Engineer: A lysine stands in the middle of the site, on an exposed strand with more lysines and an arginine nearby. What protein is this, and what is set against it?

Analyst: The target is a MaoC domain protein dehydratase from Acidobacteriaceae, possibly just one domain of it, and the binder is a nanobody. All structures and binding outcomes here are computed, with none measured.

Engineer: The target sequence is: MNLYRWPDIHLGLAHSFEAVFTEQMTKNFAELSGDINPLHVDAEYAAAAGFASPVIFGLMSSALYSQLAGVYLPGKYALLQGIDLDFNAPCFVGEVLTVKGEVTFMTEAYHRFEAKASIRKKDGKLVSKATLRIGFHGE

The starting nanobody is: QVQLQESGGGLVQAGGSLRLSCKASGITFIISDMTWYRQAPGKERELVALIFSDGFINTVDSVKGRFTISRDNVQNTVYLEMNNLKPEDTAVYYCNAEILGSWAEYWGQGTQVTVSS

Numbering each chain sequentially, with no antibody scheme, how do they meet?

Analyst: That central lysine is target K100, surrounded by binder D33 from CDR1, F52 and S53 from CDR2, and L100 from CDR3. CDR2 also covers the target strand around S16, while CDR3 reaches target K116, R120 and K129. At the edge, binder L47, N58 and D61 meet the target loop carrying K122 and D123. The starting design is the current lead until a variant outranks it.

Engineer: What does N58->D in CDR2 do?

Analyst: It is predicted to bind far worse. Binder N58 hydrogen bonds to the backbone of target K122, and with aspartate the complex has no reliable placement. An acid beside a lysine sounds attractive, but the partner here is backbone. If the amide donates to a carbonyl, aspartate cannot take over that job.

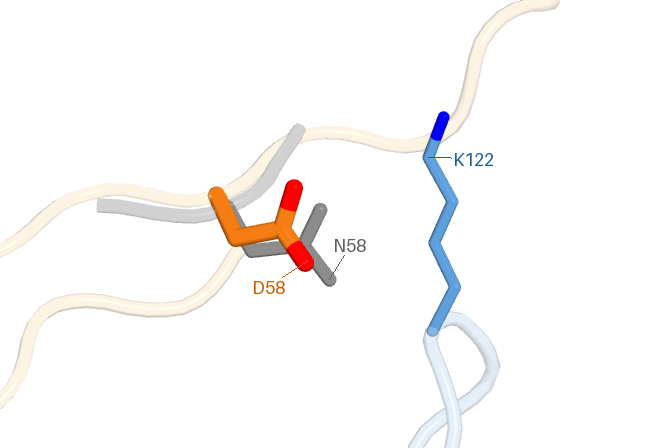
N58->D is overlaid on the lead's pose near target K122, with the old side chain gray, the new one orange and target residues blue. Throughout, dashed lines are the polar contacts of just the one model drawn; the discussion ignores those that don't recur across predictions.

Engineer: How about L100->H in CDR3?

Analyst: The calculation strongly disfavors it. Binder L100 rests against target K100 and K116, and the histidine variant yields no trustworthy pose. Lysines have long hydrocarbon stems beneath their charged tips. Leucine probably suits those stems better than a flat, polar ring does.

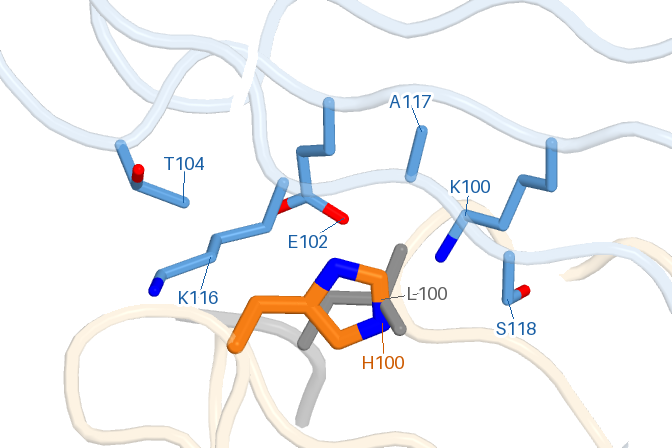
L100->H is shown with target K100, E102, T104 and K116.

Engineer: And E98->D, in the same loop?

Analyst: That variant ranks lower. Binder E98 forms a salt bridge with target R120, whereas the aspartate version cannot be placed with confidence. The charge is the same but the side chain is one carbon shorter, so reach is the likely problem.

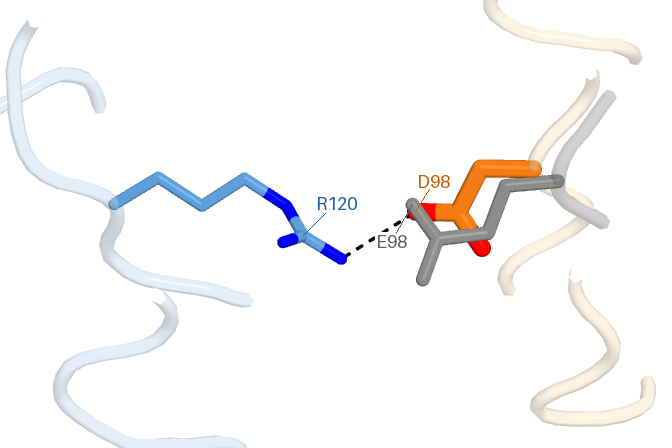
E98->D is shown beside target R120.

Engineer: What happens with D54->Q in CDR2?

Analyst: It is predicted to diminish binding. Binder D54 lies against target A14 and H15 and hydrogen bonds to both the backbone and the side chain of target S16. With glutamine, the docking becomes uncertain. The mutation adds length and removes charge at once, and either could upset those bonds.

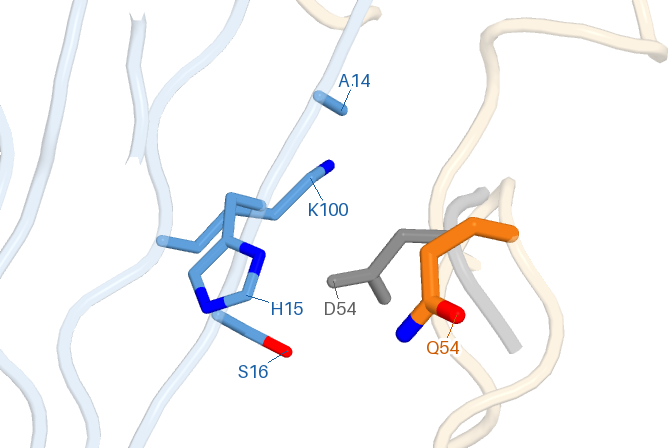
D54->Q is overlaid on the lead's pose near target A14, H15, S16 and K100.

Engineer: Where does G101->L in CDR3 land?

Analyst: It ranks about level with the current lead, so it is not kept. Binder G101 makes a backbone hydrogen bond to target K116. Leucine preserves that bond and adds contact with target T104, while binder D33 settles against target K100. There is room for a side chain here, although these extra contacts bring no net gain.

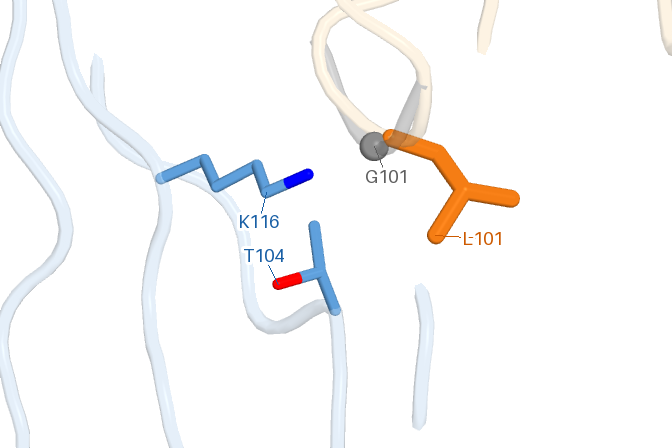
G101->L is shown with target T104 and K116.

Engineer: What about W103->D, further along CDR3?

Analyst: It is predicted to bind better and becomes the current lead. Binder W103 lies across target K116 and K129, and aspartate trades that packing for a salt bridge with K129, a plausible source of the gain. Other contacts shift too. Binder D33 nestles against target K100, binder N58 adds a hydrogen bond to target K122, and binder L100 touches target A117. However, binder G101 loses its backbone bond to target K116.

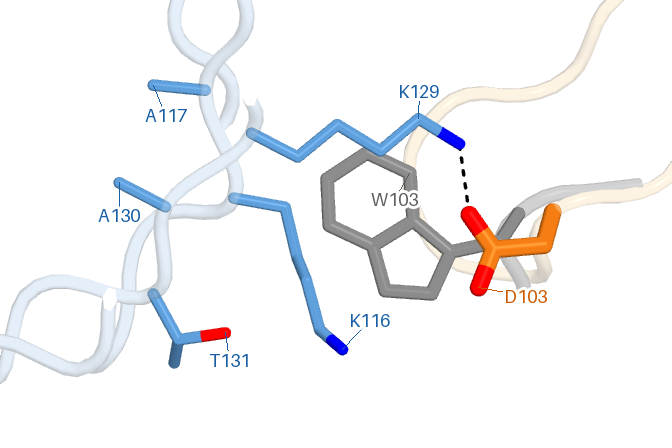
W103->D is shown with target K116, A117, K129, A130 and T131.

Engineer: With D103 carried forward, how does F52->L in CDR2 fare?

Analyst: It ranks far lower. The ring of binder F52 spans target S16, T98 and K100, and no dependable pose emerges with leucine. Both residues are hydrophobic, so the inference is that this patch needs the breadth or flatness of the ring to cover neighboring strands.

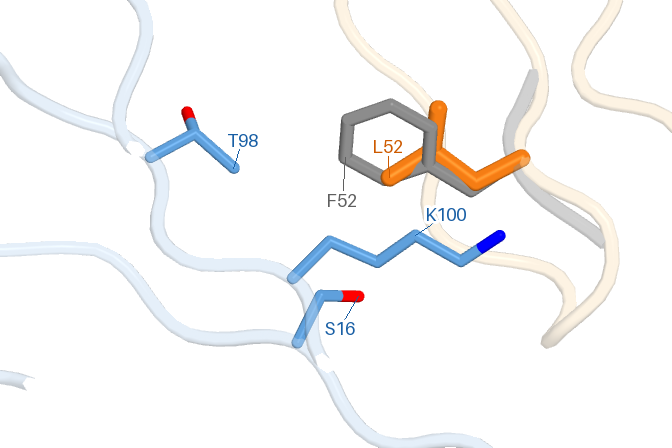
F52->L is overlaid on the lead's pose near target S16, T98 and K100.

Engineer: What comes of E105->D in CDR3?

Analyst: It is predicted to diminish binding sharply, leaving the complex without a settled arrangement. Binder E105 has no consistent contact with the target, so the contacts do not explain this. An effect on the shape of CDR3 is possible, but that is conjecture.

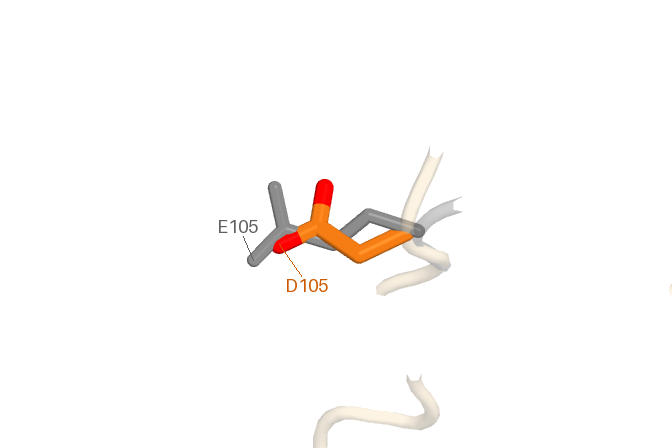
E105->D is overlaid on the lead's pose, with no target residue close enough to be drawn.

Engineer: Back in CDR2, what does D54->V give?

Analyst: This variant is heavily disfavored by the calculation, and its placement is unreliable. Valine is compact like aspartate, but its branched, nonpolar side chain cannot accept hydrogen bonds. That suggests the bonds from binder D54 to target S16 matter, beyond simply filling the space beside target A14 and H15.

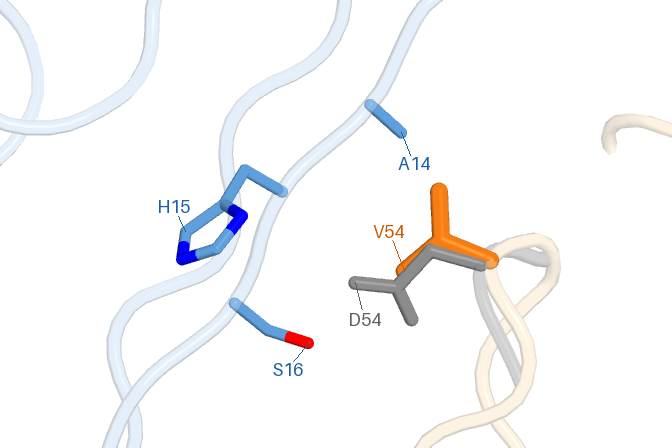
D54->V is overlaid on the lead's pose near target A14, H15 and S16.

Engineer: And D54->E?

Analyst: It is predicted to bind much worse, again with no convincing pose. Glutamate keeps the charge, but its extra carbon probably carries the carboxylate past the spot where aspartate meets target S16. Taken with glutamine and valine, this points to a need for a short side chain that also accepts hydrogen bonds.

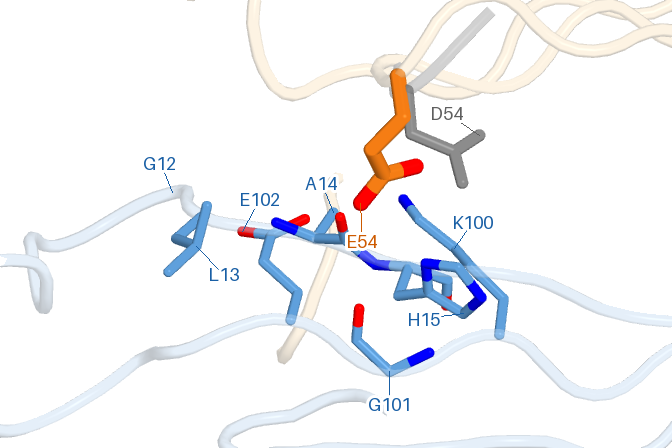
D54->E is overlaid on the lead's pose near target G12, A14, H15, K100 and E102.

Engineer: How does F56->Y, also in CDR2, compare?

Analyst: It ranks well below the current lead. Binder F56 sits on target S16, E18 and T98, and the tyrosine variant finds no secure position. The only addition is a hydroxyl, which may crowd the surface or become buried without a partner. The contacts do not settle which.

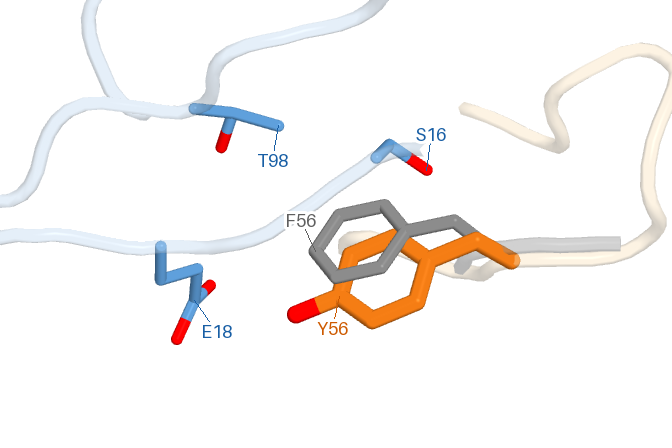
F56->Y is overlaid on the lead's pose near target S16, E18 and T98.

Engineer: What is the effect of D103->N in CDR3?

Analyst: The calculation disfavors it by a wide margin, and the pose is left in doubt. Asparagine has nearly the shape of binder D103 but cannot form its salt bridge with target K129. Lost charge cannot be the whole explanation, since the starting design docks with an uncharged tryptophan here. Asparagine may offer neither the ion pair nor the broad packing surface.

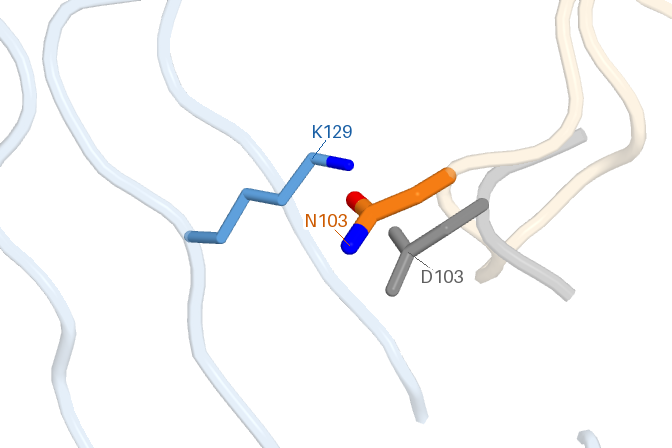
D103->N is overlaid on the lead's pose near target K129.

Engineer: And G101->A?

Analyst: It is predicted to boost binding, and this variant becomes the current lead. In the D103 design, binder G101 only grazes target T104 and K116. Alanine packs against T104 and restores the backbone hydrogen bond to K116. Binder N58 gives up its added bond to target K122, and binder L100 leaves target A117.

The methyl group may fill a small gap while making the loop less flexible. Leucine makes the same contacts without a gain, so touching target T104 is not sufficient by itself. The leucine variant carries W103, though, which keeps this from being a clean comparison of size.

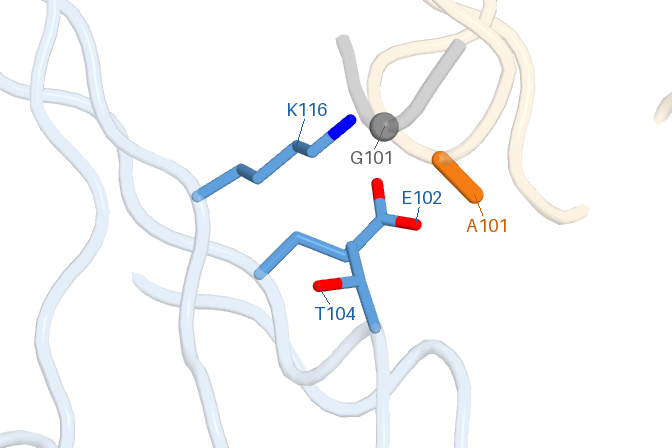
G101->A is shown with target E102, T104 and K116.

Engineer: With A101 and D103 in place, what does F56->E do?

Analyst: It is predicted to bind far worse, with no credible docking. Glutamate removes the binder ring that covers target S16, E18 and T98, and would put a negative charge near E18. Repulsion may contribute, but neutral tyrosine is also disfavored, so the shared lesson seems to be a preference for a fully nonpolar ring.

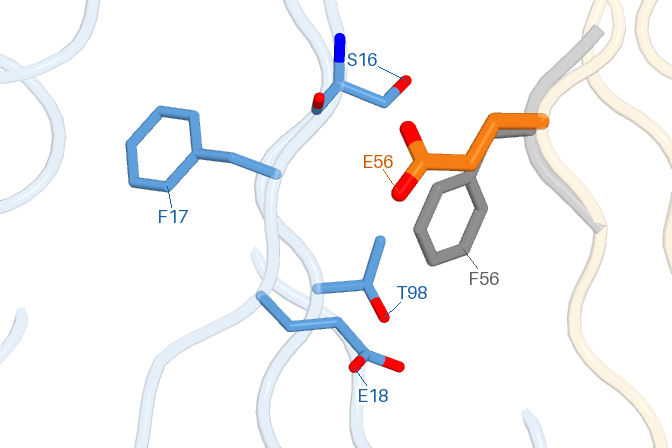
F56->E is overlaid on the lead's pose near target S16, F17, E18 and T98.

Engineer: What about the reversion D103->W?

Analyst: Predicted binding is essentially unchanged, and the current lead stays. Alongside A101, binder D103 forms salt bridges with target K116 and K129, and tryptophan packs against those same lysines instead. Pairing with their tips and lying along their stems appear about equally useful here. The advantage of aspartate therefore depends on context, showing up with G101 but not with A101.

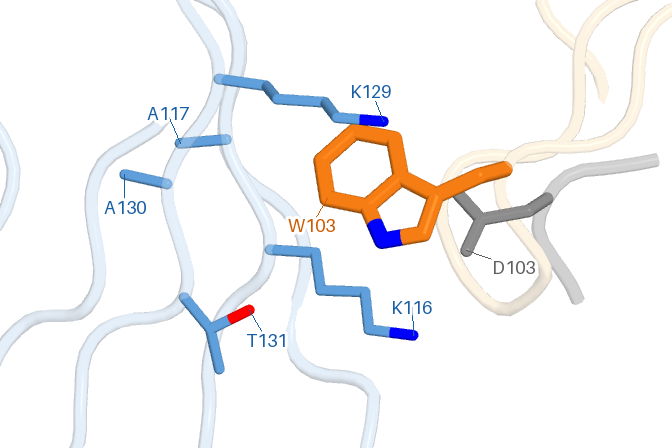
D103->W is shown with target K116, A117, K129, A130 and T131.

Engineer: Which design is best overall?

Analyst: The one carrying G101->A/W103->D. It ranks far above the start, although its modelled interface is only moderately certain and whether it really binds is unknown.

Its sequence is: QVQLQESGGGLVQAGGSLRLSCKASGITFIISDMTWYRQAPGKERELVALIFSDGFINTVDSVKGRFTISRDNVQNTVYLEMNNLKPEDTAVYYCNAEILASDAEYWGQGTQVTVSS

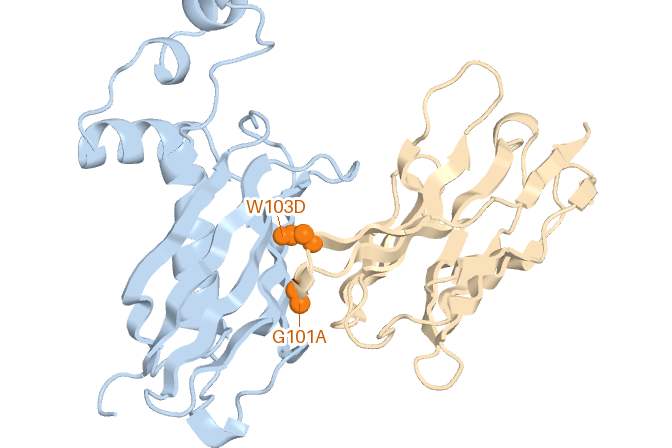
The whole final complex is shown with the target pale blue, the binder pale orange and the mutated side chains A101 and D103 as orange spheres.

Engineer: So what does this target want from a binder?

Analyst: The predictions favor nonpolar cover on its strands, with precisely placed polar groups around it. On the binder, that means phenylalanine at 52 and 56 over target S16 and T98, and leucine at 100 against target K100 and K116. It also means a short aspartate at 54 for target S16, an amide at 58 for the backbone of target K122, and a longer glutamate at 98 for target R120. Binder D33 and S53 hold target K100 in the model, but no variant tests them.

In CDR3, the calculation favors alanine at 101 beside target T104, and with it either aspartate or tryptophan at 103 facing target K116 and K129. It disfavors polar replacements for F56 or L100, a smaller side chain at 52, asparagine at 103, and an acid at 58 despite the nearby lysine. Swapping aspartate and glutamate is also predicted to be costly at 54, at 98 and even at 105, which has no steady target contact.